User: What is the target, and where does the binder sit?

Target sequence: MADPSYAPNYDTPEKLPHKSSRGKKGEIQVIYGPMFSGKSTELLRRIRRYRVRNDSCILLKTKDNRYANDEDKVVTHDLFNFLDAFSCDSLYESDVVSDTHDVIGIDEGQFFPDIIPFVEDMANRGKIVIVACLDSDFRREPFGTICQLIAKAERVTKLCSICHYCKGDAAFTARLSSEQAVKVIGGADKYKPVCRTCFFSHGHVV

Starting binder: QSYQEMLFDIFMKKYKKFQKTKDKKKKKRYKEIMRILYDEFDSLYGHEGASEESKEIRKEMKRLVKEAKSQ

Backbone model:
């Protein structure tokens, strides 16, 4: 069943990658949380630090911008001028260009069906892979393969936003419309960050 | 489009590139990616309870990985 050539040759993760006689240590970092929690900003902040250390960095992003929030667009625009970027529908479209970089940032990781095999492959090749992604959908169910992604990561960070109602820390994304249809076009402000209490007390999720 | 169909589509795109390229290094890399994608699919859908569709996709991916390996 499993090919012996796929047997793990993983190095044990460390706090910071250390140099070895055979190259760099790879790792997977995951930044997750609700919409409006600053995940893209944190992704770019980490990438900037690697660039200061003379690592080459690339940002992979979805071609579909309908789901990116306005805050992330403004912040990433200012920082984007200093990064190589690659827009794709699947991460493996980037294989050749990503292989030439030391650090791979992935924004909106939940939208890539090949996220798990790609990040494992790149980390096993010695790269630092940093994924920003939603952890749950508006029903507070796991978004895509988030659980598998977290299980494979050396570093995991959950960010919070500010609750739409009570202004406390918000861990969740709520949808204000009772419509659960896929065709909610033009309703870009229908999603709000909410805390646990406000999620339930305001009747979100039908 | 289901997650399994999206993963299979990505696999098939790499198989087509594998068939077209004359570059030995690229050909080897495409074979490697195909195997990685098959292994992920097998991990998710290679169990007794998988749908008939999943079983058929898995069989086809496995066949194509073996074909590519023989080249």
């Amino acid at each position: 069943m499993a090919d012996p050539s796929y047997a793990p040759n993983y190095d044990t993760p460390e706090k910071l990658p250390h140099k070895s006689s055979r190259g760099k240590k790879g790792e997977i970092q995951v930044i997750y949380g609700p919409m409006f929690s600053g995940k893209s900003t944190e992704l770019l902040r980490r990438i900037r630090r690697y660039r200061v250390r003379n690592d080459s960095c690339i940002l992979l992003k979805t071609k579909d911008n309908r789901y990116a929030n306005d805050e992330d667009k403004v912040v990433t625009h200012d920082l984007f001028n200093f990064l190589d970027a690659f827009s794709c529908d699947s991460l493996y479209e980037s294989d050749v260009v990503s292989d030439t970089h030391d650090v791979i940032g992935i924004d909106e990781g939940q939208f890539f069906p090949d996220i798990i095999p790609f990040v494992e492959d790149m980390a096993n090749r010695g790269k630092i892979v940093i994924v920003a992604c939603l952890d749950s959908d508006f029903r507070r169910e796991p978004f895509g393969t988030i659980c598998q992604l977290i299980a494979k990561a050396e570093r995991v960070t959950k960010l919070c936003s500010i609750c739409h109602y009570c202004k406390g820390d918000a861990a969740f994304t709520a949808r204000l419309s009772s419509e659960q249809a896929v065709k909610v076009i033009g309703g870009a402000d229908k999603y709000k960050p909410v805390c646990r209490t406000c999620f339930f007390s305001h009747g979100h999720v039908v | 489009q289901s997650y399994q169909e999206m993963l299979f589509d990505i696999f098939m795109k790499k198989y087509k590139k594998f068939q077209k390229t004359k570059d030995k290094k690229k050909k080897k890399r495409y074979k490697e990616i195909m195997r990685i994608l098959y292994d992920e699919f097998d991990s998710l859908y290679g169990h007794e309870g998988a749908s008939e569709e999943s079983k058929e996709i898995r069989k086809e991916m496995k066949r194509l990985v073996k074909e590519a390996k023989s080249q």

Expert: The target is thymidine kinase, which phosphorylates thymidine. Its site spans helices and loops, mixing the rings of Tyr92, Pro113 and Pro117 with the charges of Asp95, Asp114, Asp121 and Arg125. The 71-residue minibinder meets it with two helices. All structures and outcomes here are computed predictions, untested by experiment.

User: Call the best design so far the template. Would replacing it with the p.Met6Gln variant improve our hit?

Expert: Yes, a predicted improvement. Binder Met6, in the first helix, rests against target Pro113, and glutamine does too. A polar side chain may suit this spot, but the contacts do not explain the gain. Gln6 joins the template.

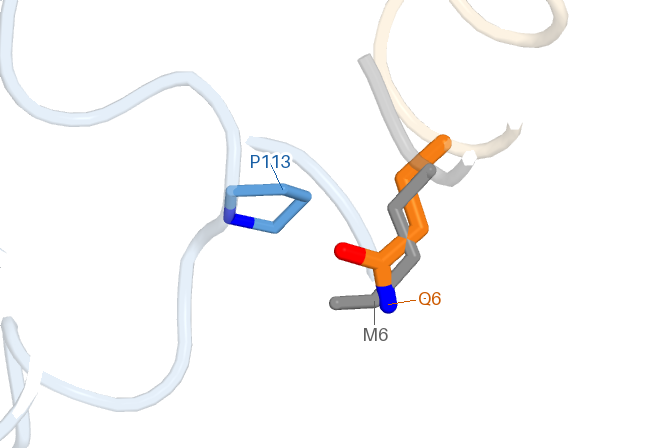
The p.Met6Gln swap beside target Pro113, with the old side chain gray, the new one orange and the target blue. The close-ups each come from a single predicted structure, whose polar contacts are dashed; the text follows the consensus of the predictions, so the two can differ.

User: Would p.Leu37Trp + p.Glu40Arg likely compromise the binder's hold?

Expert: Yes, severely, by prediction. In the template's second helix, Leu37 lies against target Tyr92 and Pro117, and Glu40 also meets that proline. The variant has no reliable placement. Tryptophan may crowd the rings, or the charge reversal may be unsuitable; their effects cannot be separated. Neither swap is kept.

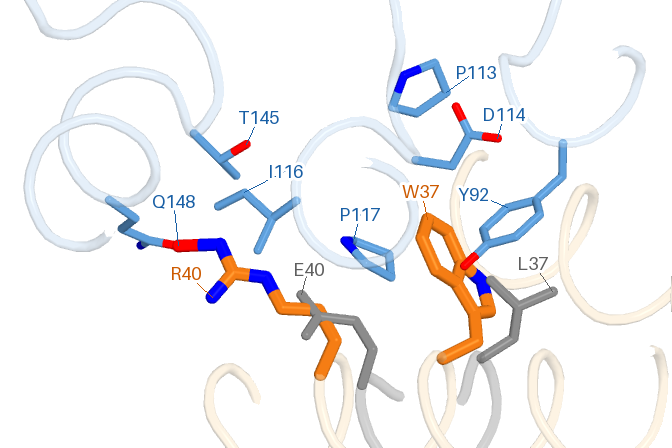
The p.Leu37Trp + p.Glu40Arg swaps, with target Tyr92, Ile116 and Pro117.

User: In which direction does p.Ile33His + p.Leu37Asp push binding?

Expert: Sharply downward, as modelled. Binder Ile33 touches target Tyr92 and Asp95, next to where binder Leu37 covers Tyr92 and Pro117. With both swapped, the binding position becomes uncertain, plausibly because polar groups replace a greasy patch over the tyrosine. The template stands.

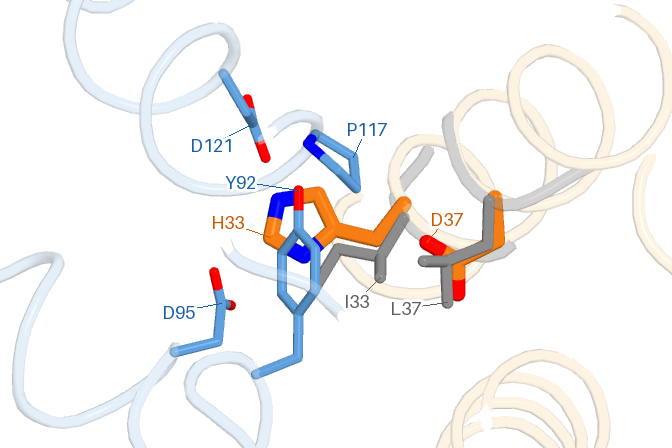
The p.Ile33His + p.Leu37Asp variant laid onto the template's pose, with target Tyr92, Asp95 and Pro117.

User: Can p.Ile10Leu be regarded as beneficial for engaging the target?

Expert: No, it is predicted to be highly detrimental. Binder Ile10, in the first helix, nestles against target loop residues Ser90, Pro113 and Asp114, whereas the variant finds no convincing fit. Leucine has the same size but branches farther from the backbone, so shape probably matters here. Ile10 stays.

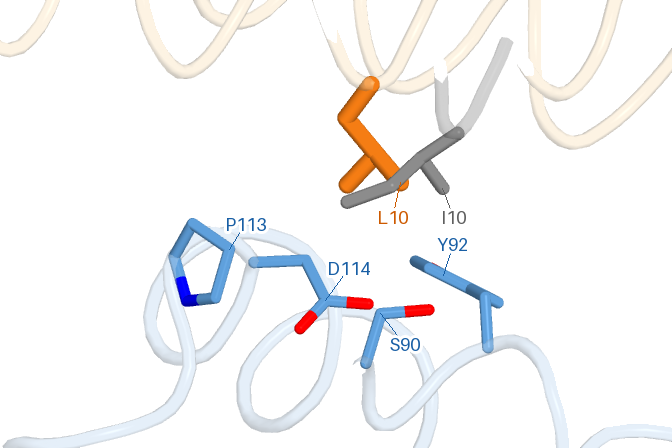
The p.Ile10Leu swap, with target Ser90, Pro113 and Asp114.

User: Describe the change in predicted affinity from p.Glu32Tyr + p.Ile33Gln.

Expert: Predicted affinity falls steeply. Binder Glu32 sits near the like charge of target Asp121, so removing it might bring relief, yet the variant cannot be placed with confidence. Losing binder Ile33's nonpolar contact with target Tyr92 could be responsible, as could the new ring at 32. Both swaps are dropped.

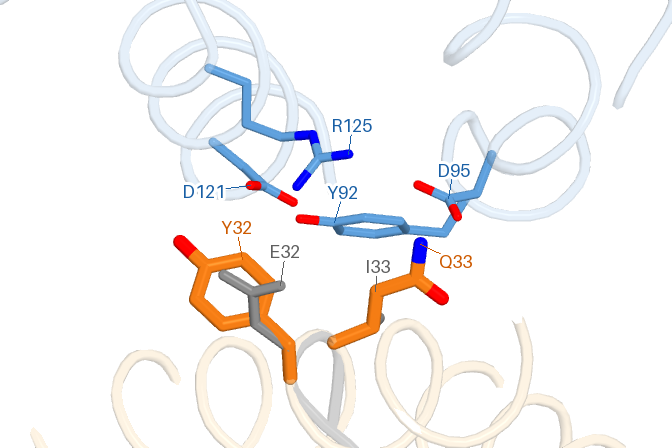
The p.Glu32Tyr + p.Ile33Gln variant laid onto the template's pose, with target Tyr92, Asp95, Asp121 and Arg125.

User: Would trading the template for the p.Arg29Ala variant improve our hit?

Expert: No, a large predicted setback. Binder Arg29, in the second helix, forms salt bridges with target Asp95 and Asp121, despite target Arg125 nearby. Alanine has neither the reach nor the charge, and no dependable pose remains, suggesting that the bridges outweigh the repulsion. Arg29 is retained.

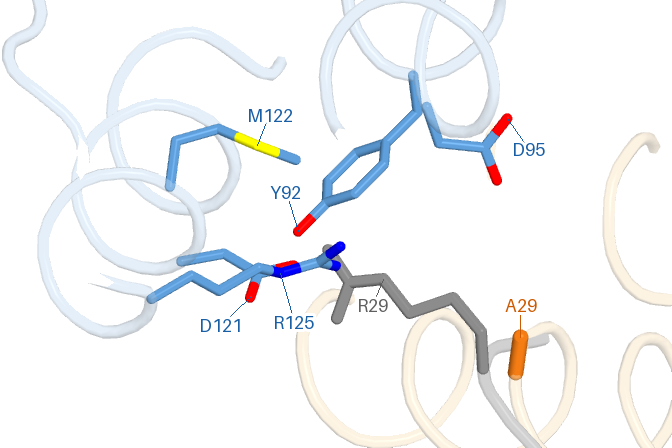
The p.Arg29Ala swap, with target Asp95, Asp121 and Arg125.

User: Would p.Lys16Glu + p.Ile36Arg likely compromise the hold?

Expert: Unlikely; the hold is predicted to tighten. In the second helix, binder Ile36 touches target Pro117 and Asp121; arginine gives up the proline but adds a salt bridge to the aspartate. Target Thr145 also gains a hydrogen bond from binder Tyr3 and contact with binder Leu44. Position 16, in the first helix, makes no lasting contact either way, so Arg36 seems the likelier cause, though no variant isolates it. Both swaps enter the template.

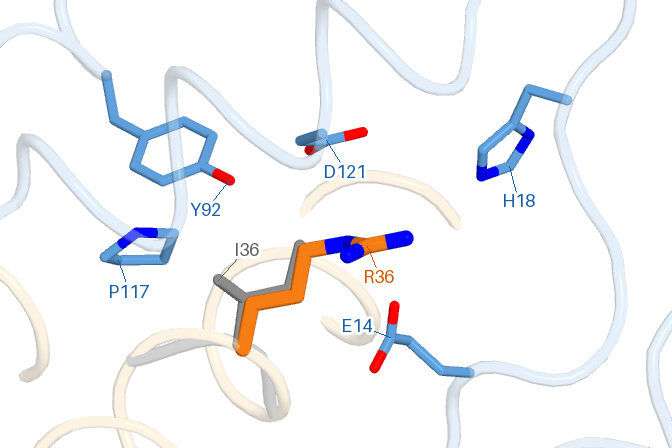
The p.Ile36Arg swap, with the old binder laid onto the new pose near target Pro117 and Asp121.

User: Which way does p.Asp39Met push binding?

Expert: Nowhere; predicted binding stays about level. Neither side chain at this second-helix position steadily touches the target, which may be why losing the charge matters little. The template keeps Asp39.

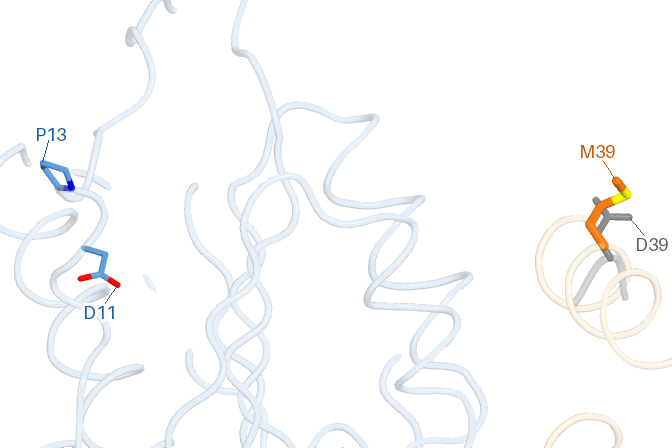
The p.Asp39Met swap, with target Asp11 and Pro13.

User: Can p.Arg35Ile be regarded as beneficial?

Expert: No, it is inconsequential in the prediction. Binder position 35, also in the second helix, has no regular target partner before or after, so isoleucine apparently finds nothing to cover. It is not adopted.

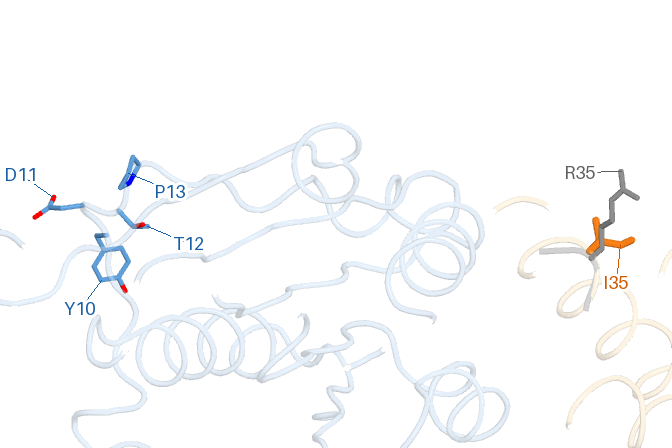
The p.Arg35Ile swap, with target Tyr10, Asp11, Thr12 and Pro13.

User: Describe what p.Ile10Arg + p.Arg29Gly does to predicted affinity.

Expert: Predicted affinity drops greatly, and the pose becomes unreliable. A long, charged side chain replaces binder Ile10 against target Ser90, Pro113 and Asp114, while glycine removes the bridges to target Asp95 and Asp121. Both positions are sensitive to single swaps, so either could contribute. The template is unchanged.

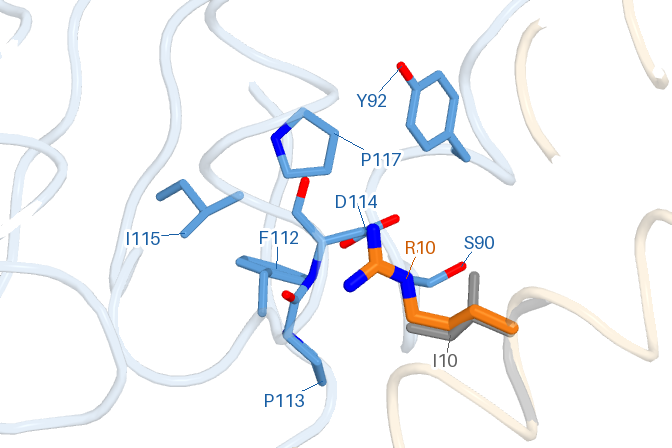
The p.Ile10Arg swap laid onto the template's pose, with target Ser90, Pro113 and Asp114.

User: Would moving to the p.Ile33Tyr + p.Leu37Phe variant improve our hit?

Expert: No, a major setback is expected. Binder Ile33 and Leu37 both press on target Tyr92, and with aromatic replacements no trustworthy arrangement emerges. The rings may be too bulky for this space, although neither can be blamed individually. The template keeps its aliphatic pair.

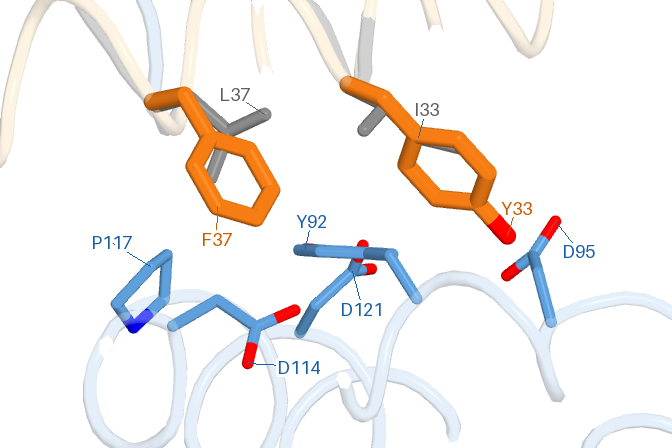
The p.Ile33Tyr + p.Leu37Phe variant laid onto the template's pose, with target Tyr92, Asp95 and Pro117.

User: Is p.Ile33Gly likely to compromise the hold?

Expert: Yes, the modelled hold weakens greatly. Isoleucine's contacts with target Tyr92 and Asp95 give way to a faint brush with target Thr100. The binder shifts, losing the salt bridges from its Arg29 to Asp95 and its Arg36 to Asp121, plus its Tyr3 hydrogen bond to target Thr145. Ile33 appears to seat the wider interface, and it stays.

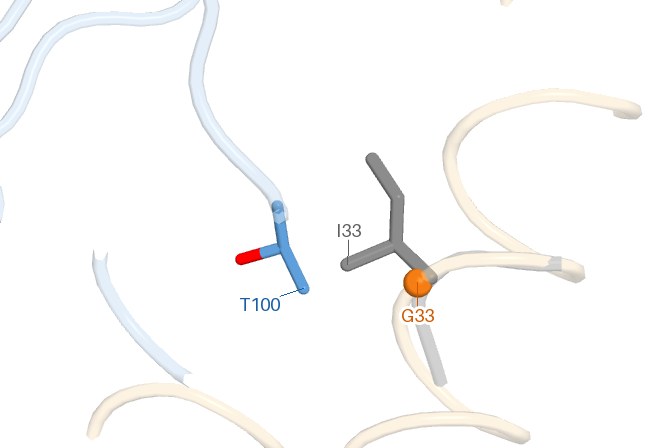
The p.Ile33Gly swap, with the old binder laid onto the new pose near target Thr100.

User: In which direction does p.Glu32Trp move binding?

Expert: Far downward, by prediction. Binder Glu32 has no persistent contact in this template. Tryptophan reaches target Pro13 and Asp121, hydrogen bonding to the latter, but binder Arg36 loses its packing and salt bridge with that aspartate. The new contacts seem to displace a more valuable one, and the swap is discarded.

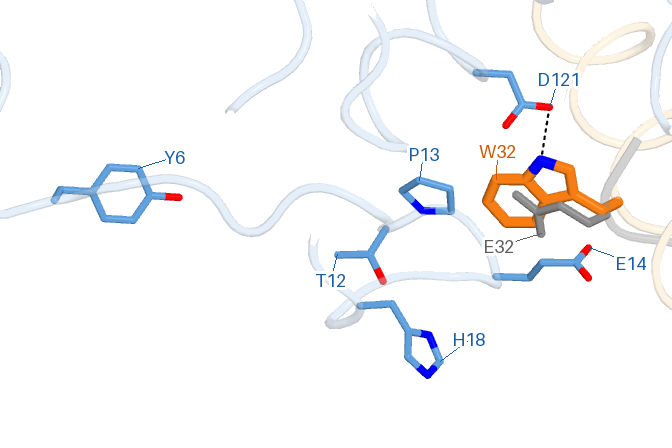
The p.Glu32Trp swap, with target Pro13 and Asp121.

User: Does p.Arg35Lys count as beneficial for engagement?

Expert: No, its computed effect is negligible. Lysine preserves the charge and, like arginine, forms no stable target contact. Together with the isoleucine result, this suggests a tolerant position. Arg35 remains in the template.

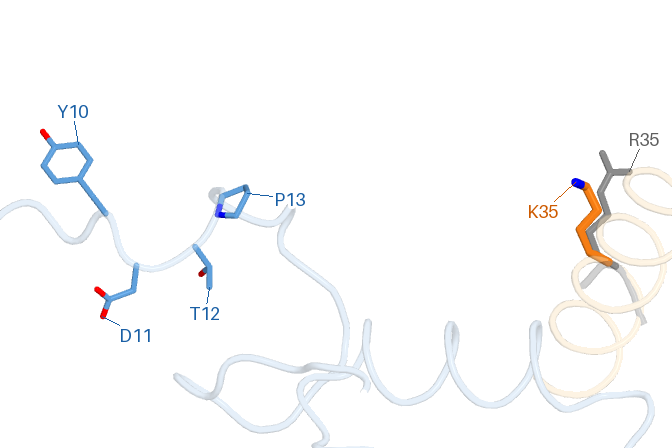
The p.Arg35Lys swap, with target Tyr10, Asp11, Thr12 and Pro13.

User: How does predicted affinity change with p.Glu32Asn?

Expert: Predicted affinity falls sharply. Neither residue steadily contacts the target, yet binder Arg29 loses its bridge to target Asp121, binder Tyr3 loses its hydrogen bond to target Thr145, and binder Arg36 now lies near the like charge of target Arg125. Glutamate may help balance and orient these arginines, an inference that also fits the tryptophan result. Glu32 is kept.

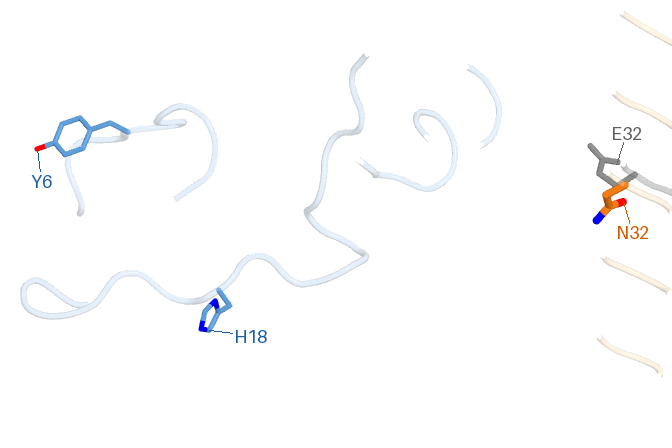
The p.Glu32Asn swap, with target Tyr6 and His18.

User: Would exchanging the template for the p.Arg36Tyr variant improve our hit?

Expert: Yes, an improvement is predicted. Arginine's salt bridge to target Asp121 goes, but tyrosine lies across target Pro117, Glu120 and Asp121 and hydrogen bonds to Asn124. Binder Arg29 gains contact with target Arg125, binder Leu37 regains target Pro117, and binder Glu40 hydrogen bonds to target Gln148. Target Thr145 loses its hydrogen bond from binder Tyr3 and its contact with binder Leu44. Broader coverage by a ring with a polar tip probably outweighs the losses. Tyr36 joins the template.

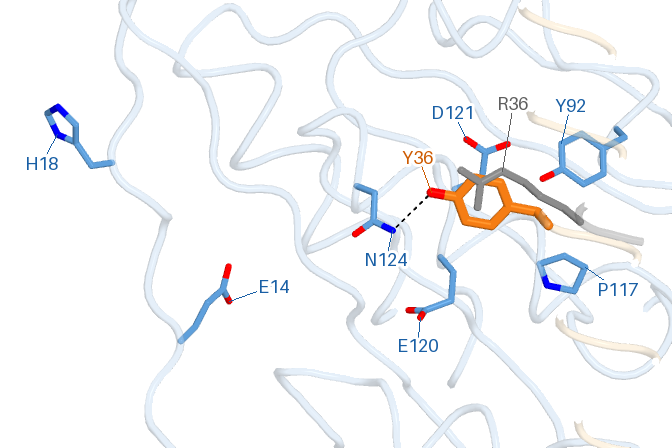
The p.Arg36Tyr swap, with target Pro117, Glu120, Asp121 and Asn124.

User: Which design is best overall?

Expert: The one carrying p.Met6Gln + p.Lys16Glu + p.Ile36Tyr, which is predicted to bind far better than the start and has a confidently modelled interface.

Final sequence: QSYQEQLFDIFMKKYEKFQKTKDKKKKKRYKEIMRYLYDEFDSLYGHEGASEESKEIRKEMKRLVKEAKSQ

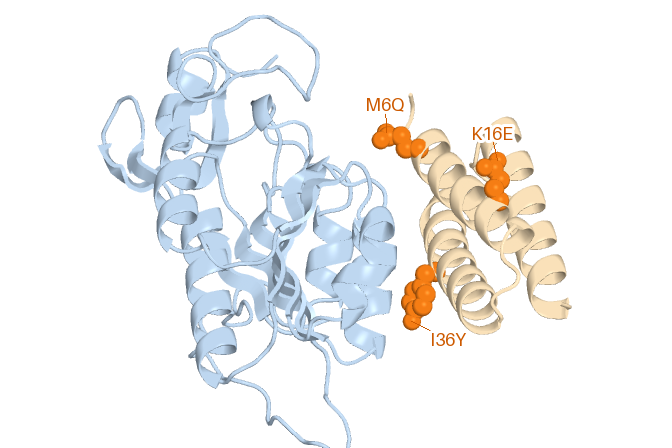
The final complex, with the target pale blue, the binder pale orange and side chains that differ from the start as orange spheres.

User: What does this target want from a binder?

Expert: The predictions favor closely fitted aliphatic side chains: binder Ile10 against the target's Pro113 loop, and binder Ile33 and Leu37 around target Tyr92, though Leu37 is only changed in paired swaps. They favor arginine at binder position 29, bridging target Asp95 and Asp121, and glutamate at 32, which pairs with target Arg125 in the final design. Tyrosine does best among the residues tried at binder position 36, and glutamine beats methionine at 6. Binder Tyr3 and Lys14, never varied, hydrogen bond to the target backbone at Pro113 and Tyr92, respectively.

Binder positions 35 and 39 tolerate the swaps tried. The predictions argue against reshaping 10, stripping the side chain from 29 or 33, replacing the acid at 32, or making 33 and 37 jointly polar or aromatic.